The target was a Panacea domain-containing protein from Bacteroides, possibly a single domain of it, with this sequence: MKTPIEINKIKAVILYILQESGGTLDLITLFKKMYFSQKLYLARYGRIIFNDSFRAKRRGPVPSFTYHSFKCIFNNIENISEDVKNFDSSFKLYVTDGIKYVEADDVPNMKEIARMEQKTIQEILSQTKHLTPDELSERSHDSAWESANKRAKNDPTDDYISIVNMAKAGGATHNVINYIHQSQQMEAFCAG

Its binding site combined a helical stretch from N175 to C190, the terminal G192, and patches at R44 to R47 and A114 to M116. All structures and binding outcomes described here were computed, not measured.

The starting design was a 63-residue minibinder: MAKEEIKKAWKEVKKVHKSEDEKAAEKLEKKLKKLAKKHGDEIEVERNPYGQPDDGDIQLILK

The predicted pose of the binder on its target:
């Protein structure tokens, strides 16, 4: 269950990506740009930009809360939770020629996005602006995706991409991996 | 007990990571060093191990 603070951060990141991409993206392109941004930031700083878990699907990594929330609209689900309803209200979701699109219907709250997070997102947007959804999907089949996909063959519900593997796939040094482990240990200590 | 103090400190560290406020990090570092003296068997405080710190890159480490 995600907190309102976590949901607001995810929304701000998506709206920012959309704003910087001309206001609208297809679903595949959006999800891969989210994934590459998170991967790069993890690899550099040992931290996530936003708390949305990525699942290994056939077309590459998919942010779980975001995809669930958008599916509620695309599939006309009737009993949508208040969290999902509020999240979806900032977007226009539509299908054109069989392709699912997300259009920004709100302004990103830039106070949610730290300076280095914004810089990382901008680098990804610049590096990927010329790539098609198919090219983005193919690039997203990295070692972190492959590890999660292998686990999912044994247990289909175990397809989450670990942040440690995501960081490694992004080129993280041993020191950055240690930082992630230290943070995970602290999170576990604080949770228990 | 130490656990509640450490949980509170961890929340402050994560807040500084989000704000990237170096003045807040310097202030928090002083506070955390005092906490580490008090609980030296359990925690350690470190700035970015990669040389020059990024603004607000303070870490609380569980021993």
């Amino acid at each position: 269950m995600k907190t309102p603070i976590e949901i607001n951060k995810i929304k701000a990141v998506i709206l920012y990506i959309l704003q910087e991409s001309g206001g609208t993206l297809d679903l595949i392109t959006l999800f891969k740009k989210m994934y590459f941004s998170q991967k790069l930031y993890l690899a550099r700083y040992g931290r996530i930009i936003f708390n949305d878990s990525f699942r290994a699907k056939r077309r590459g990594p998919v942010p779980s809360f975001t995809y669930h929330s958008f599916k509620c609209i695309f599939n006309n689900i009737e009993n949508i939770s208040e969290d999902v309803k509020n999240f979806d209200s900032s977007f226009k979701l539509y299908v054109t020629d069989g392709i699912k699109y997300v259009e920004a219907d709100d302004v990103p709250n830039m106070k949610e996005i730290a300076r280095m997070e914004q810089k990382t997102i901008q680098e990804i947007l610049s590096q990927t602006k010329h790539l098609t959804p198919d090219e983005l999907s193919e690039r997203s089949h990295d070692s972190a995706w492959e590890s999660a996909n292998k686990r999912a063959k044994n247990d289909p519900t175990d397809d989450y991409i670990s942040i440690v593997n995501m960081a490694k796939a992004g080129g993280a040094t041993h020191n950055v991996i240690n930082y992630i482990h230290q943070s995970q240990q602290m999170e576990a200590f604080c949770a228990g | 007990m130490a656990k509640e103090e450490i949980k509170k400190a961890w929340k402050e560290v994560k807040k500084v990571h989000k704000s990237e406020d170096e003045k807040a990090a310097e202030k928090l570092e002083k506070k955390l060093k005092k906490l580490a003296k008090k609980h030296g068997d359990e925690i350690e405080v470190e700035r970015n191990p990669y040389g020059q710190p990024d603004d607000g890159d303070i870490q609380l480490i569980l021993k």

It met the target through its first helix, its loops and its second strand. Each mutant carried one replacement in the binder and was compared with the best design so far.

The L60R mutant was predicted to bind far less tightly than the starting design. L60, in the second strand, had rested against the target's M186, and with arginine the binder could not be placed reliably. A long, charged side chain probably suited this hydrophobic contact poorly.

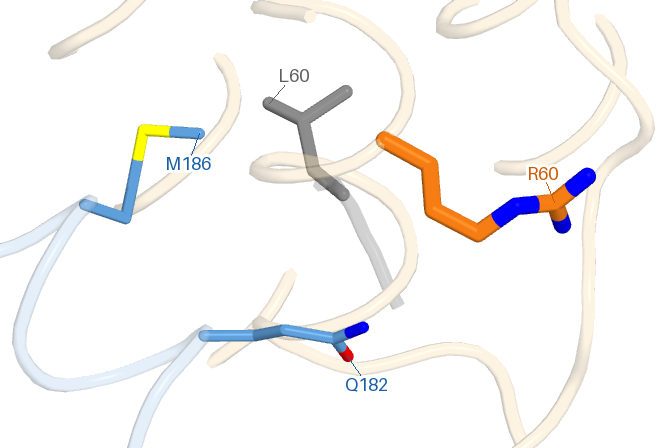
L60R laid onto the earlier design's pose near the target's Q182 and M186, with the old side chain gray, the new one orange and target residues blue. The close-ups each come from a single predicted structure, whose polar contacts are dashed; the discussion ignores those that don't recur across predictions.

The H17Q mutant performed better in the predictions and was carried forward. In the first helix, H17 had lain against the target's R47. Glutamine kept that contact and added a hydrogen bond to the target's Y179, although the binder's K18 now approached the like-charged K9 of the target. The flexible amide may have fitted this polar spot better than the ring.

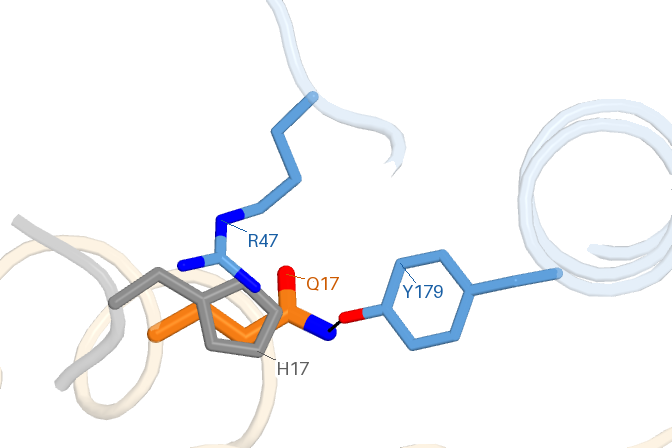
H17Q with the target's R47 and Y179.

With I61F, the design became a much weaker predicted binder. I61, in the second strand, had contacted the target's Q182, whereas the mutant had no dependable docked structure. The aromatic ring may have been too bulky, or the strand may have needed a branched residue.

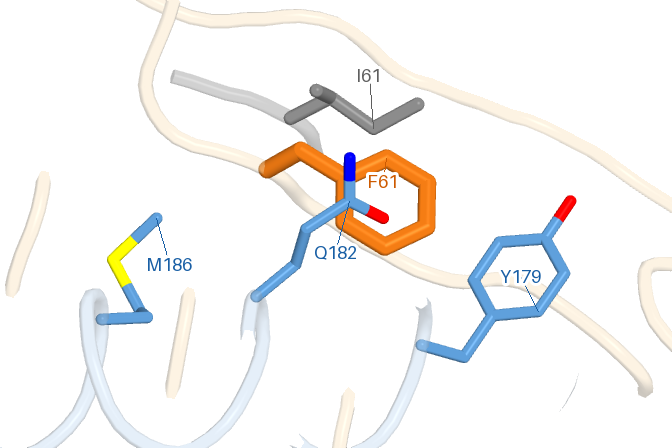
I61F with the target's Y179, Q182 and M186.

When G56A was introduced, the modelled complex was tighter, and the replacement was kept. Neither residue at this loop position touched the target consistently. The binder's D57 gained contact with the target's Y179, while its D55 lost a salt bridge to the target's R115. Alanine restricts the backbone more than glycine and may have steadied the loop.

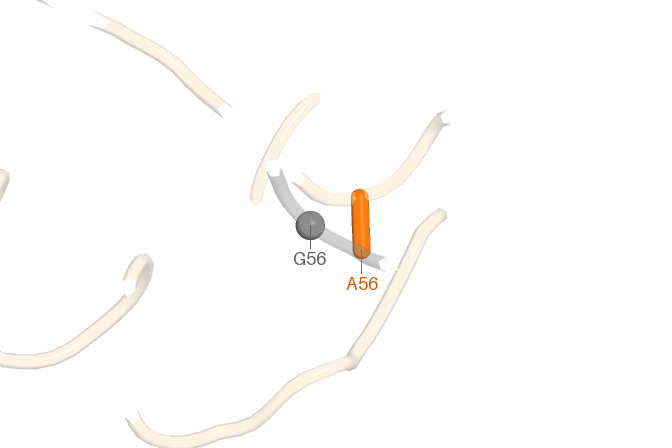
G56A, with no target residue close enough to be drawn.

Against the best design so far, E20R ranked far lower for predicted binding. E20, in a loop, had touched the target's A114 and R115 and hydrogen-bonded to the backbone of R115 and M116. Arginine kept only the A114 contact, probably because it cannot accept hydrogen bonds from backbone NH groups. The binder shifted, and new bonds to the target's Y41 and Y179 came with lost contacts at its own K3 and Q17.

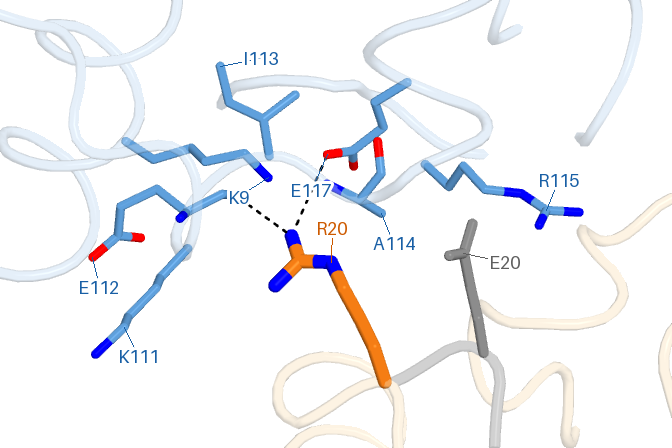
E20R with the target's K9, K111 to R115, and E117.

The Q59R mutant was expected to bind far less tightly than the best design so far. Q59, in the second strand, had touched the target's Y179 and Q182 and hydrogen-bonded to S183 and the Y179 backbone. Arginine retained only the contact with Y179, and the binder's P49 and D57 lost their hold on that tyrosine. The site appeared to need a compact amide that could both donate and accept hydrogen bonds.

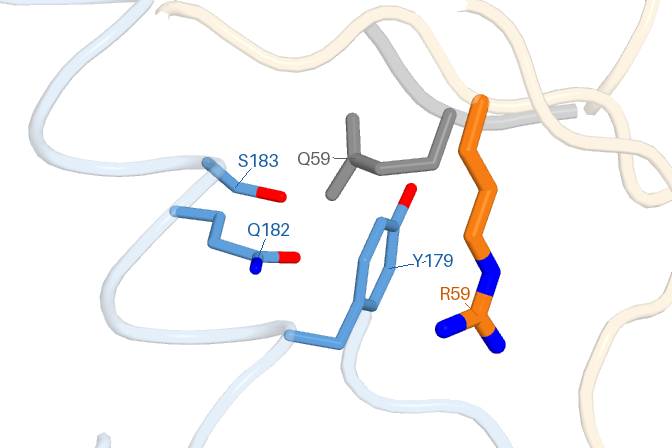
Q59R with the target's Y179, Q182 and S183.

The Q52D mutant performed worse in the predictions. Q52, in a loop, had only grazed the target's Y45 and Y179, and aspartate made no lasting contact. So small a change in contacts did not explain the decline.

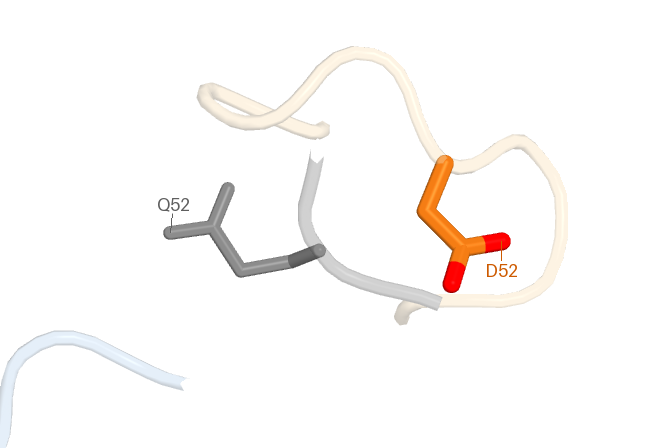
Q52D, with the old binder laid onto the new pose and no target residue close enough to be drawn.

With L60F, predicted binding ended up much weaker. Leucine had contacted the target's M186, but the phenylalanine mutant, like the arginine one, gave no trustworthy binding arrangement. Since phenylalanine is also hydrophobic, the position probably depended on leucine's size and shape.

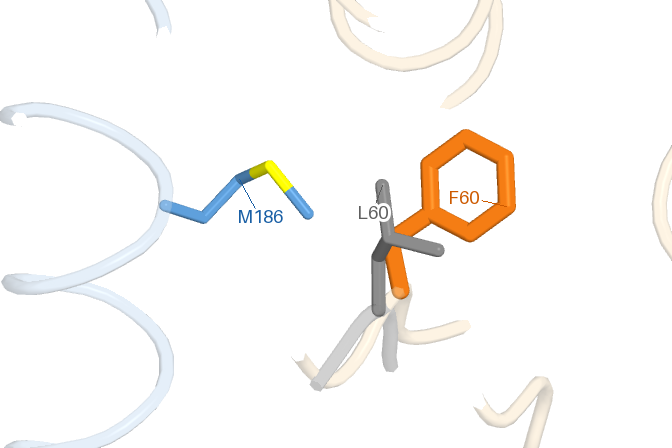
L60F with the target's M186.

Introducing K14H greatly weakened the modelled complex. K14, in the first helix, had formed a salt bridge with the target's E187, which the shorter, mostly neutral histidine reduced to a hydrogen bond. The binder's K18 gained contact with the target's E112, but its Q59 lost the Q182 contact and the bond to the Y179 backbone. Lysine's reach and charged tip probably both mattered.

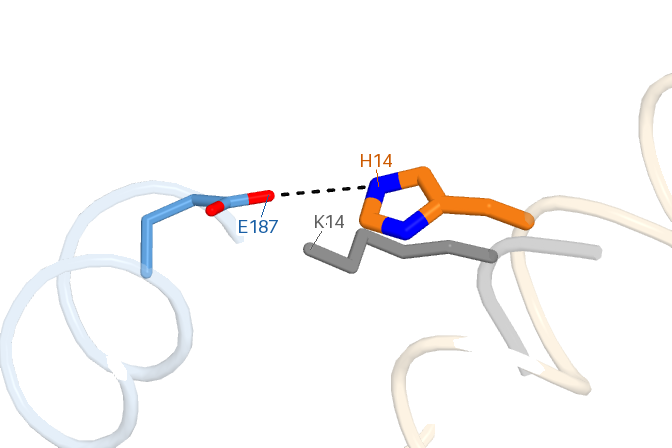
K14H with the target's E187.

K14M ranked far below the best design so far in predicted binding. Methionine resembles lysine in length but lacks its amino group, and it merely brushed the target's E187. The lost salt bridge was a likely contributor.

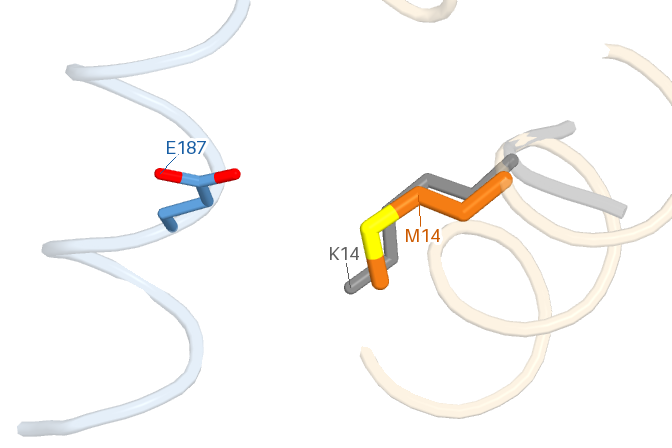
K14M with the target's E187.

The Q52S mutant was predicted to bind more tightly and became the best design so far. Serine gave up glutamine's marginal contacts with the target's Y45 and Y179 and made no stable ones itself. However, the binder's D54 gained contact with the target's Y45 and a salt bridge to R47, and the backbone of the binder's Q17 hydrogen-bonded to R47. A small, uncharged residue may have let the loop settle in a way that aspartate did not.

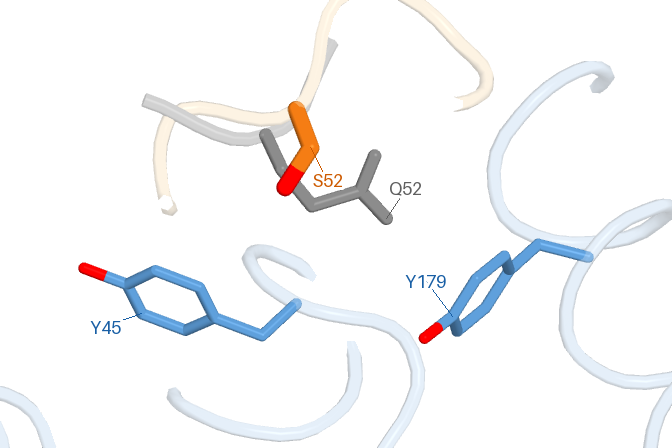
Q52S with the target's Y45 and Y179.

The Y50P mutant performed worse in the calculations. Y50, in a loop, had lain against the target's Y45, N175, V176 and Y179 and hydrogen-bonded to the Y45 backbone. Proline, with neither an aromatic ring nor a hydroxyl, only skimmed N175. The binder's P53 and L62 gained contacts, but its E20 let go of the target's M116 and its D54 of Y45. Losing tyrosine's broad contact surface probably outweighed the gains.

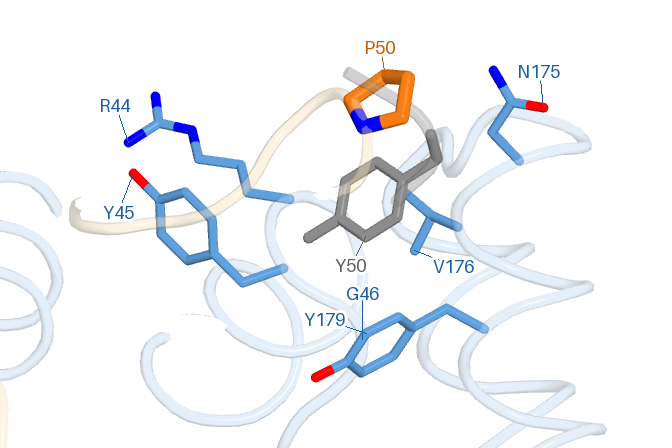
Y50P with the target's R44, Y45, G46, N175, V176 and Y179.

Q17H, which restored the original residue, left a weaker predicted binder. Histidine still touched the target's R47 and this time also hydrogen-bonded to Y179, so that bond alone could not explain the preference for glutamine. The backbone hydrogen bond to R47 disappeared, as did contact between the binder's D54 and the target's M116, while the binder's K18 gained a salt bridge to E112. Glutamine may simply have fitted better beside R47.

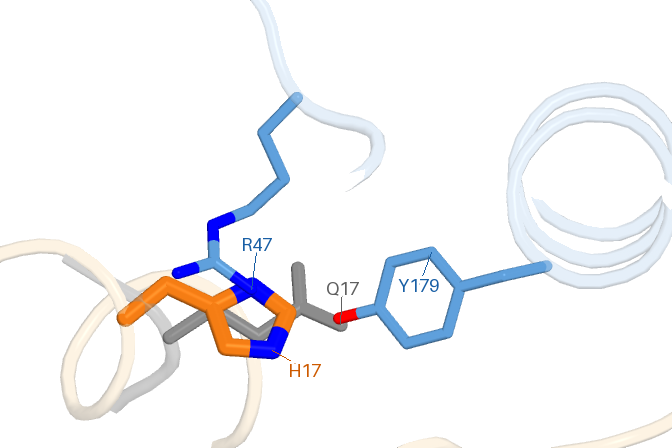
Q17H with the target's R47 and Y179.

When K14R was introduced, the computed complex was much weaker. Arginine preserved the salt bridge with the target's E187, so the contacts did not account for the result. Together with the histidine and methionine mutants, this suggested a need for lysine's particular geometry as well as its charge.

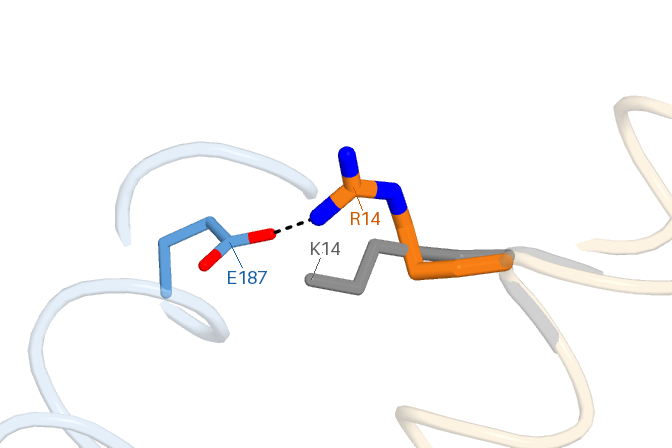
K14R with the target's E187.

Compared with the best design so far, Q59F ranked far lower for predicted binding. Phenylalanine touched the target's Y179 but lost the Q182 contact and both hydrogen bonds, to S183 and the Y179 backbone. The binder's Q17, D54 and D57 also lost interactions. As with arginine, a larger residue lacking the amide seemed unable to sustain this network.

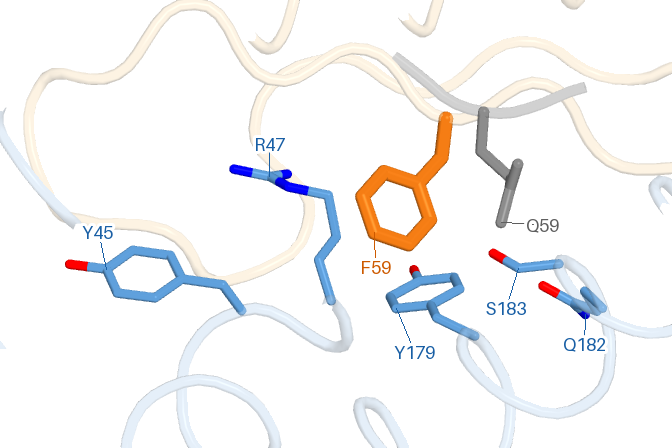
Q59F with the target's Y45, R47, Y179, Q182 and S183.

The E20D mutant was predicted to bind far less tightly. Aspartate formed a salt bridge with the target's R115 but lost the contacts with A114 and M116 and the hydrogen bonds to the R115 and M116 backbone. The binder's Q17 and D54 each lost an interaction too. One carbon shorter than glutamate, aspartate probably could not reach that backbone.

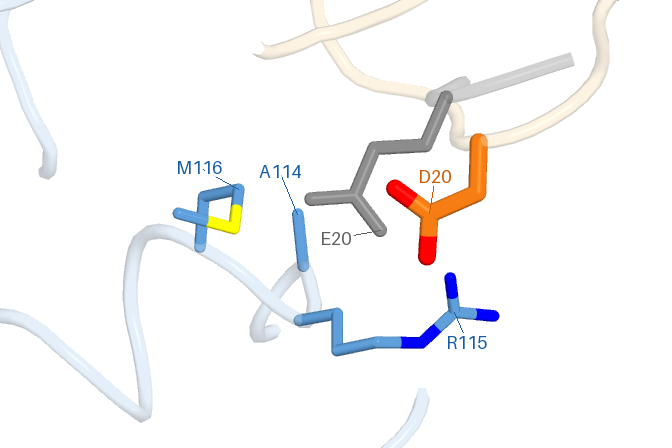
E20D with the target's A114, R115 and M116.

The K3E mutant performed far worse in the predictions. K3, early in the first helix, had touched the target's F189 and hydrogen-bonded to the backbone of F189 and G192. Glutamate kept the F189 contact but neither bond, and the binder's Q17 and L62 also lost interactions. The exposed backbone oxygens at the end of the target chain probably favored a positively charged donor.

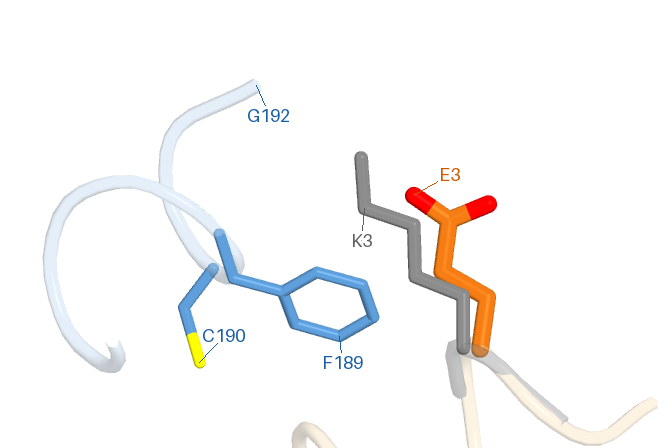
K3E with the target's F189, C190 and G192.

The best design overall was H17Q+G56A+Q52S, with a confidently modelled interface and far better predicted binding than the start: MAKEEIKKAWKEVKKVQKSEDEKAAEKLEKKLKKLAKKHGDEIEVERNPYGSPDDADIQLILK

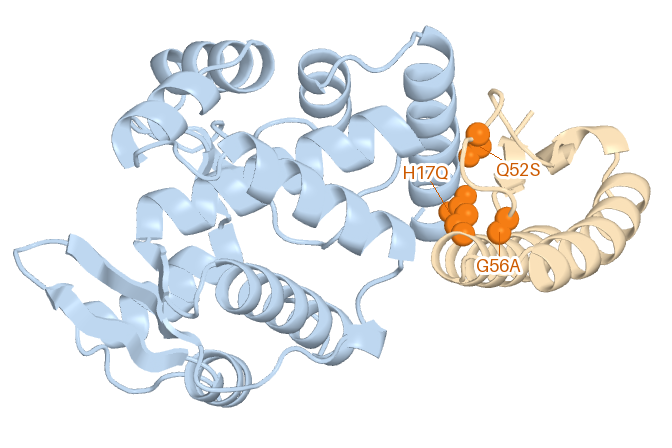
The whole final complex, with the target pale blue, the binder pale orange and the side chains that differ from the start as orange spheres.

The predictions favored a hydrophobic face of binder I6, W10, L60 and L62 over the target's M186, extending to F189 and C190, with I61 beside Q182. Around it, they favored precisely sized polar side chains on the binder: lysine at 3 for the target's terminal backbone, lysine at 14 for E187, glutamine at 17 for R47 and Y179, glutamate at 20 for the R115 and M116 backbone, and glutamine at 59 for Y179 and S183. In the loop facing the target's Y45, R47 and Y179, they favored tyrosine at 50, with serine at 52 and alanine at 56 perhaps helping to position the binder's D54 and D57. They disfavored bulkier residues at binder positions 59 to 61, proline at 50, aspartate at 52, charge reversals at 3 and 20, and even the charge-preserving replacements K14R and E20D.